Design review of a minibinder for a PIN domain protein

The target is a PIN domain protein from the PVC group of bacteria, and the sequence used may be a single domain of it.

Target sequence: MRPRRYYLDTSVLGGFYDAEFEVPTRTLFEEFRLAVSIGVISEVVLAELDRAPRRVRDLLRTEGPFSWEIVQETEESIELAEQYLSSGVVGPRFFDDCRHVAIATIEKVEVMLSWNLRHIVHYDKIRLFNAVNLIQGYGTLEIRTPAEVISYDE

Starting binder, 89 residues: SERRRERRERQLEAMPENPEAGYDALRILQRFQARIERELAEDEASEPEGAEARAAKKRRKLESIGERIEEQKEVIAEYEAQQRRRGRR

Computed backbone of the complex, before any changes:
């Protein structure tokens, strides 16, 4: 059995220290520590972390080791992200959100995880992202919050 | 073509769990078609040089979009036929 690969946007890392989200977020990171699942971190996330508070920026180093992969932004993913904008899924100010969804789509992760309830994990946005994915010849992407995918007591 | 067949297969695989994405894809394609039709009409109403080249480019886009729209309608029709067979015993 292979562990599930979850794409994490930067909001998930921020949730580790956010009182509203920290319980499910830390539970998710324990799954990464135990290699029950794999966190997928993109270069876009790494660049966004440079502007984050220090403890969020240092999270992967100080709280690890975690099971994760580092993936690249590519010309292909940038083109898909531009299609999300030109199709009107989100406004131009939110291009960074499109970059995350595009990378996750192309990487074929099991689920993309985010705490961004306004522009990513929102019923209407998920539908429109996936409509554009189908138009461009990709599969659909599961987009959830960490709370929706973590394991509870069995 | 092979690419068209692959797109069709992906959509038919995905639509049972995410049917809204297939219908939204058709709506998005139709909005693009309408937008390009308006822009083509503006180019054709324009008299200066360059207008014919712009119009020709938009006509090729409309052909491509029209083909994609028909592909999408076929996928939706097949999905709906599959749902009737499953849900109607």
């Amino acid at each position: 059995m292979r562990p599930r690969r979850y794409y994490l946007d930067t909001s998930v890392l921020g949730g580790f220290y956010d009182a509203e989200f920290e319980v499910p977020t830390r539970t998710l990171f324990e799954e990464f520590r135990l290699a029950v699942s794999i966190g997928v971190i993109s270069e876009v996330v790494l660049a966004e972390l440079d502007r984050a508070p220090r403890r969020v920026r240092d999270l992967l180093r100080t709280e690890g080791p975690f099971s994760w992969e580092i993936v690249q932004e590519t010309e292909e993913s940038i083109e898909l992200a531009e299609q999300y904008l030109s199709s009107g899924v989100v406004g131009p100010r939110f291009f960074d959100d499109c970059r995350h969804v595009a990378i996750a789509t192309i990487e074929k992760v099991e689920v993309m995880l985010s705490w961004n309830l306004r522009h990513i994990v929102h019923y209407d946005k998920i539908r429109l992202f996936n409509a554009v994915n189908l138009i461009q010849g990709y599969g659909t992407l599961e987009i959830r919050t960490p709370a929706e995918v973590i394991s509870y007591d069995e | 073509s092979e690419r068209r067949r692959e797109r069709r297969e992906r959509q038919l695989e995905a639509m049972p769990e995410n049917p809204e994405a297939g219908y939204d894809a058709l709506r998005i394609l139709q909005r693009f078609q309408a937008r390009i039709e308006r822009e083509l009409a503006e180019d054709e109403a324009s008299e200066p040089e360059g207008a014919e080249a712009r119009a020709a480019k938009k006509r090729r886009k409309l052909e491509s979009i029209g083909e994609r729209i028909e592909e999408q309608k076929e996928v939706i029709a097949e999905y709906e036929a599959q749902q009737r067979r499953r849900g109607r015993r």

The site includes a helical stretch of the target bearing Y123, R127, L128, A131, L134 and I135, the following loop from G137 to T140, and a neighbouring patch around S86 and S87. All structures and binding effects described here are computed, not measured. Each mutant is built on the best design so far, called the incumbent, and every mutation is in the binder.

In Q11→A + D24→S, Q11 of helix 1 starts against the target's L134, while D24 of helix 2 forms a salt bridge with its R127 and touches L128. Predicted affinity is neither gained nor lost, so the starting design stays. A11 only grazes L134, and the binder's E20 loses its hydrogen bond to the target's Y123. S24 hydrogen-bonds to R127, which may partly replace the salt bridge.

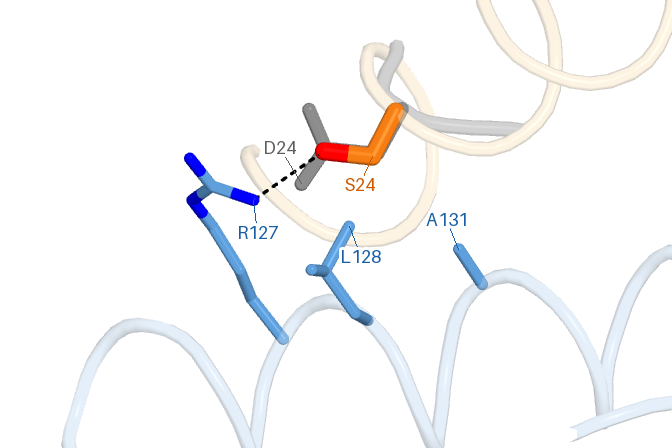
D24→S near R127, L128 and A131, with the old side chain gray, the new one orange and target residues blue. Throughout, dashed lines are the polar contacts of just the one model drawn; the discussion ignores those that don't recur across predictions.

R8→I changes a helix 1 residue with no steady target contact. The predicted result is a loss of binding relative to the incumbent. The mutant cannot be placed reliably on the target, and the contacts do not explain why.

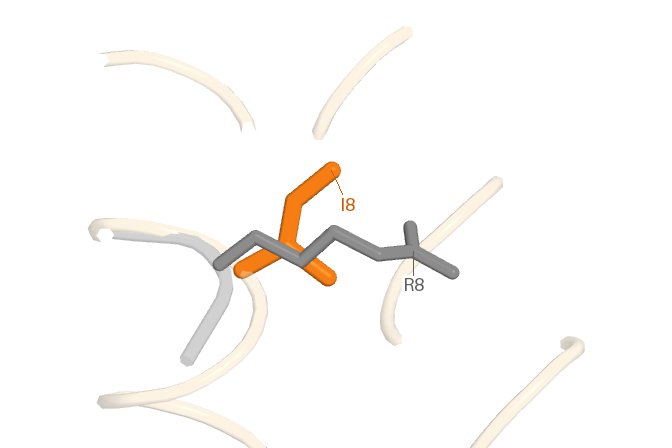
R8→I laid onto the earlier pose, with no target residue close enough to draw.

D24→Q + A25→I + R68→L alters the salt bridge to R127, an alanine lying against the target's A131 and I135, and a helix 3 arginine that hydrogen-bonds to the I135 backbone. Predicted affinity is lower, and the pose is uncertain. Lost polar contacts or crowding at position 25 could be responsible.

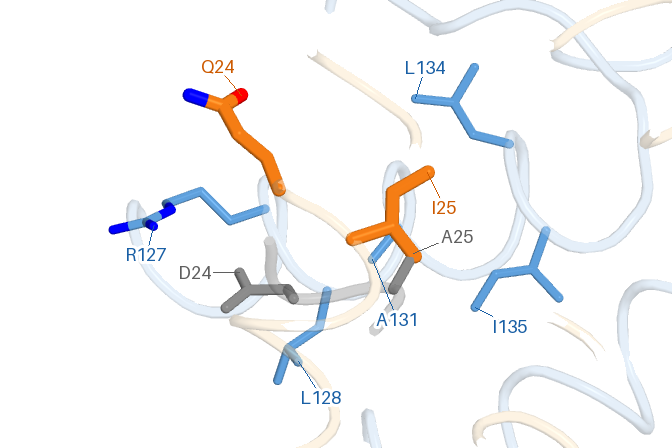
A25→I and D24→Q near the target's R127, L128, A131, L134 and I135.

R7→E + E20→R reverses two charges: R7 rests on the target's G137, and E20 hydrogen-bonds to Y123 and touches R127. The pair makes for a far worse predicted binder, with no dependable pose. An arginine beside R127 may be repelled, though neither mutation is tested alone.

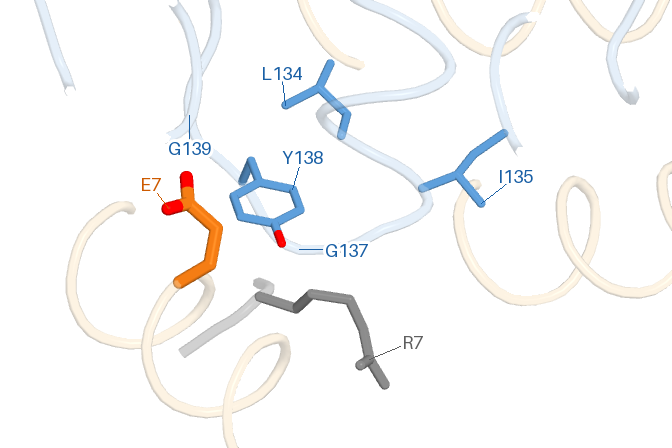
R7→E near the target's L134, I135 and G137 to G139.

S64→K replaces a helix 3 serine that makes no steady contact with the target. The mutant is predicted to engage the target more tightly and becomes the incumbent. K64 makes no steady contact either, and the binder's A14 leaves the target's T140, so the contacts do not account for the gain.

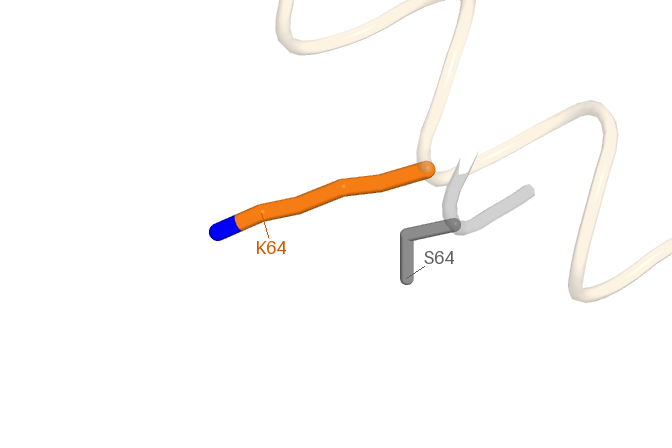
S64→K, with no target residue close enough to draw.

E20→Y + F32→Y acts on helix 2, where E20 now has a salt bridge to R127 as well as its bond to Y123, and F32 lies against the target's S86 and S87. The modelled complex seems far more loosely bound, and its geometry is unresolved. Removing an acid beside R127 is a plausible cause, but Y32 may contribute.

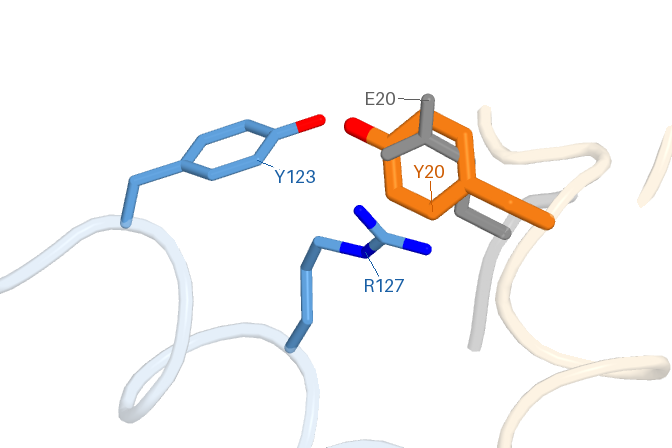
E20→Y near the target's Y123 and R127.

Q11→K replaces a glutamine that, in this incumbent, touches L134 and hydrogen-bonds to its backbone. Much predicted affinity is lost, and no reliable pose emerges. In this background, lysine may be unable to make up for the glutamine's hydrogen bond.

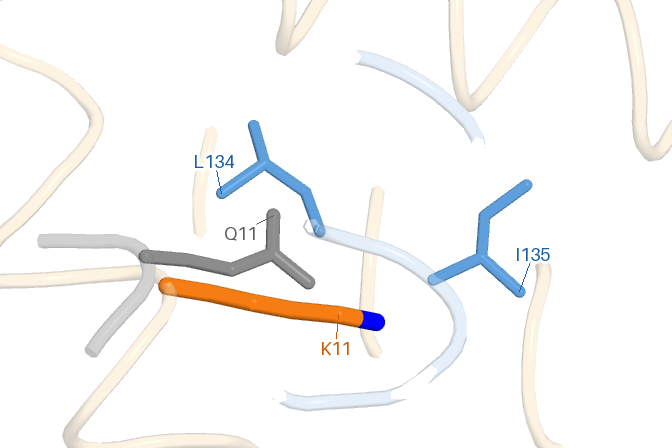
Q11→K laid onto the earlier pose, near the target's L134 and I135.

P16→G + R27→E + L29→R changes a helix 1 proline without steady target contact, an arginine close to the like-charged R127, and a leucine against I135. The result is a large predicted loss, with the binding mode in doubt. An acid ought to suit R127, so any benefit may be outweighed by putting a charge against nonpolar I135 or by glycine loosening the backbone.

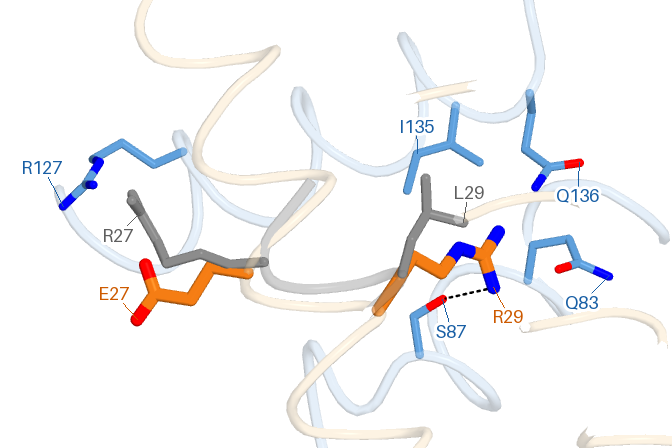
L29→R and R27→E near the target's Q83, S87, R127, I135 and Q136.

F32→W enlarges the ring that lies against S86 and S87. Predicted affinity is similar, and the incumbent stays. W32 leans on I135 instead, while the binder's R68 loses its contact with that residue, which suggests an even trade.

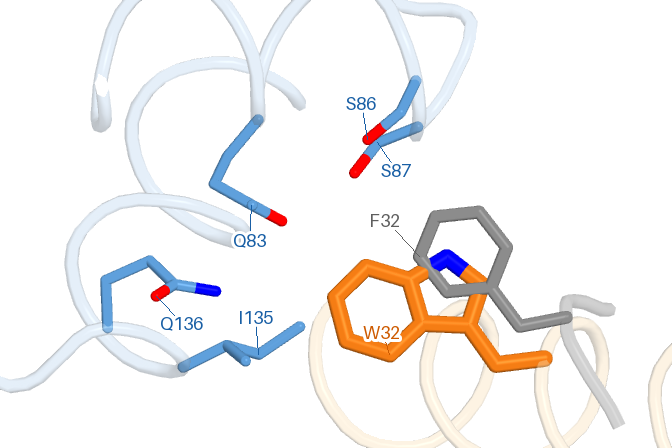
F32→W near the target's Q83, S86, S87, I135 and Q136.

In R10→Q + D24→W, R10 of helix 1 starts hydrogen-bonded to the G137 backbone and in contact with Y138, and D24 is paired with R127. The combination makes for a far worse predicted binder that cannot be positioned with confidence. Both mutations remove a charge at a polar contact, and tryptophan may also be too bulky.

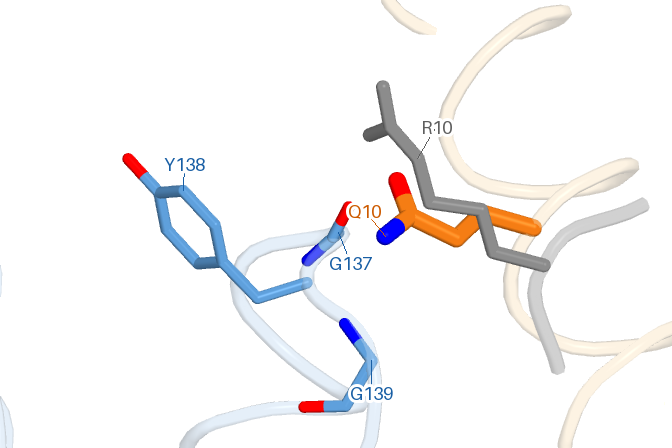
R10→Q near the target's G137, Y138 and G139.

I28→H + F32→W changes neighbouring turns of helix 2, where I28 touches I135 and F32 touches S86 and S87. This mutant is predicted to engage the target far more tightly and becomes the incumbent. H28 hydrogen-bonds to the side chain and backbone of S87 and lies against L128. W32 bonds to the S86 backbone, and the binder's R35 to the S87 backbone, although E20, A21 and R68 lose some nonpolar contact. Since F32→W alone changed little, the histidine appears decisive, perhaps with the tryptophan's help. Both rings have an NH group that suits the exposed oxygens of the serine patch.

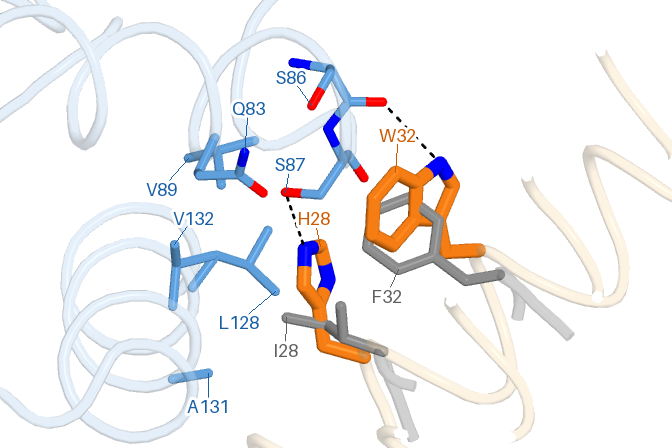
I28→H and F32→W near the target's S86, S87, V89, L128 and neighbouring residues.

R7→K + R68→D replaces two arginines that now only brush the target's I135 and Q136. The modelled complex seems more tightly bound, and both mutations are carried forward. K7 hydrogen-bonds to the I135 backbone and lies along Q136 and G137, while D68 hardly reaches I135. The lysine's new contacts could explain the gain, but the mutations are not separated.

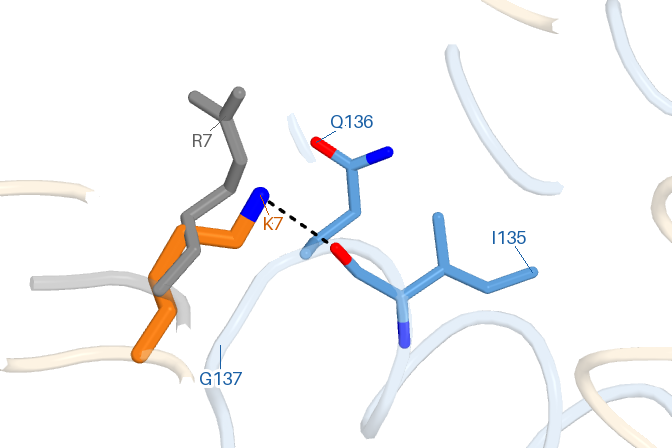
R7→K near the target's I135, Q136 and G137.

R8→I + Q11→K combines the arginine that lacks steady contact with the glutamine bonded to the L134 backbone. Predicted affinity drops sharply. The binder adopts a different pose, with I8 on S87 and K11 on A131, L134 and I135. The added nonpolar residue may encourage a competing, poorer arrangement, though each mutation also fared badly alone.

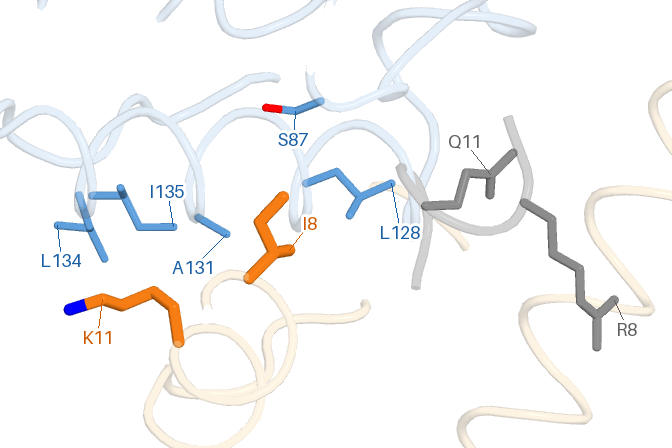
Q11→K and R8→I near the target's S87, L128, A131, L134 and I135, with the old binder laid onto the new pose.

A21→S + R35→Y changes a helix 2 alanine now against L134 and the arginine bonded to the S87 backbone. The result is a large predicted loss, without a trustworthy pose. Serine may be too polar beside the leucine, or tyrosine may fail to reproduce the arginine's bond.

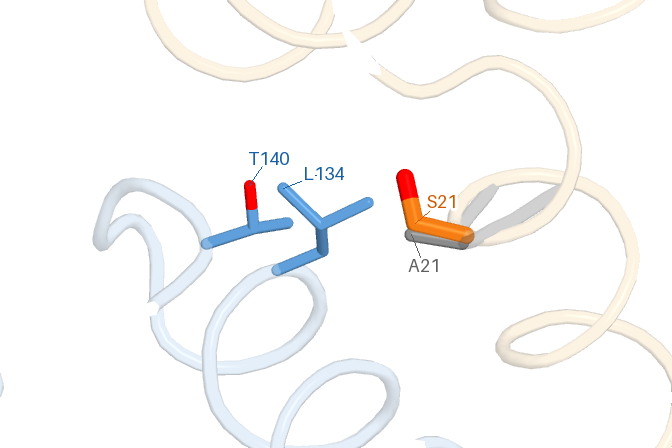
A21→S laid onto the earlier pose, near the target's L134 and T140.

E2→R + Q11→K + P16→E changes two helix 1 residues without steady target contact, along with the glutamine bonded to L134. Predicted affinity is higher, and this mutant becomes the incumbent. K11 lies against L134 and I135, while R2 and E16 remain out of steady contact. The binder's A14, N18 and E20 gain contact with the target's L134, T140 and R127 respectively, while K7 loses its hydrogen bond and A21 leaves L134. Given the earlier losses with K11, it probably depends on its background. Replacing the proline might let helix 1 settle differently, but no single mutation can take the credit.

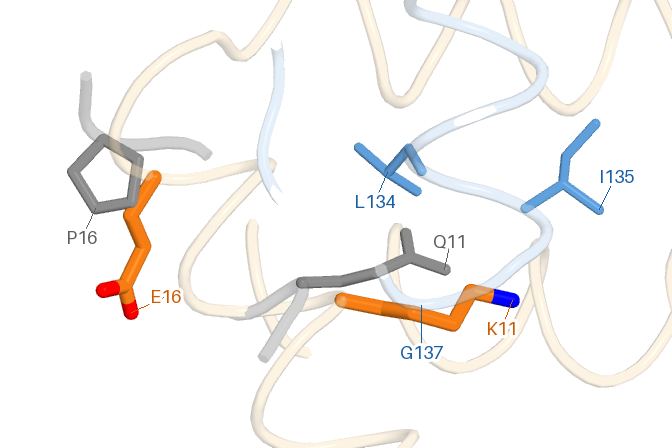
Q11→K and P16→E near the target's L134, I135 and G137.

D24→S, this time alone, replaces the aspartate that touches R127 and forms a salt bridge with it. It makes for a far worse predicted binder. The pose shifts: S24 only skims L134, K11 leaves L134 and I135, and R10 moves its hydrogen bond from G137 to Q136. The salt bridge seems to hold this arrangement in place, whereas in the starting background, alongside Q11→A, serine could still reach R127.

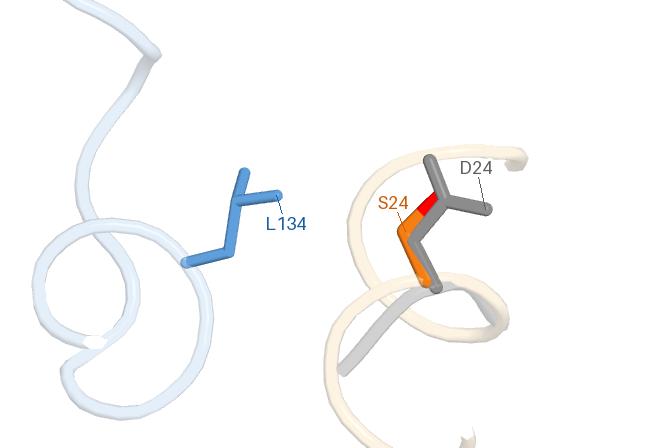
D24→S near the target's L134, with the old binder laid onto the new pose.

R10→K replaces the arginine hydrogen-bonded to the G137 backbone. The mutant is predicted to bind about as tightly as the incumbent, which stays. K10 makes only glancing contact with G137, but K11 gains a hydrogen bond to the I135 backbone, which may compensate.

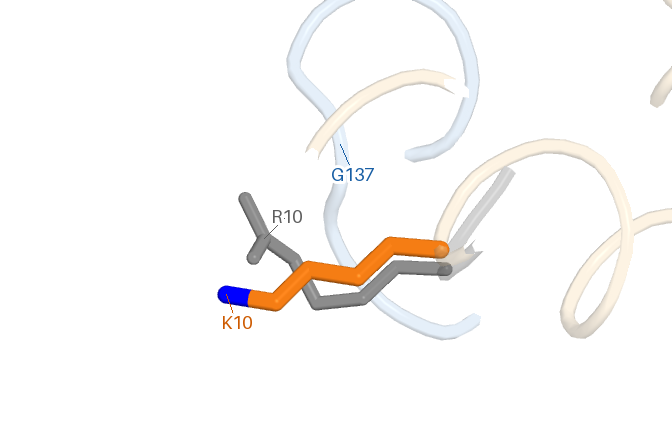
R10→K near the target's G137.

The best design overall carries E2→R + R7→K + Q11→K + P16→E + I28→H + F32→W + S64→K + R68→D. It is predicted to bind far better than the start, and its modelled interface is well defined.

Final sequence: SRRRREKRERKLEAMEENPEAGYDALRHLQRWQARIERELAEDEASEPEGAEARAAKKRRKLEKIGEDIEEQKEVIAEYEAQQRRRGRR

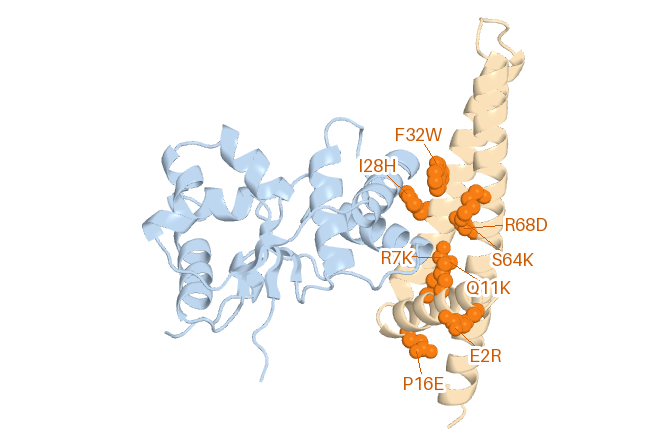
The final complex, with the target pale blue, the binder pale orange and side chains that differ from the start as orange spheres.

The predictions favor a binder whose helix 2 spans the target's serine patch and R127. The largest gain comes with H28 and W32, rings that both cover S86 and S87 and hydrogen-bond to them, with R35 bonding alongside. Extra bulk at 32 alone is not enough. R127 is best met by acids at 20 and 24, even with the binder's R27 nearby. Between these polar regions, small A25 and nonpolar L29 cover the target's A131 and I135. On helix 1, long basic side chains at 7, 10 and 11 follow L134 to G137, offering carbon chains to the surface and hydrogen-bond donors to the backbone. Lysine serves about as well as arginine at 10, but is favored at 11 only in the company of R2 and E16.

The predictions argue against isoleucine at 8 and against giving up D24 in the final arrangement. On weaker evidence, from combined mutations, they also disfavor losing the acid at 20, an acid at 7, bulk at 25, charge at 29, and serine at 21 with tyrosine at 35. Positions 8 and 64 affect predicted binding without steady contacts in the incumbent, so changes away from the interface need checking too.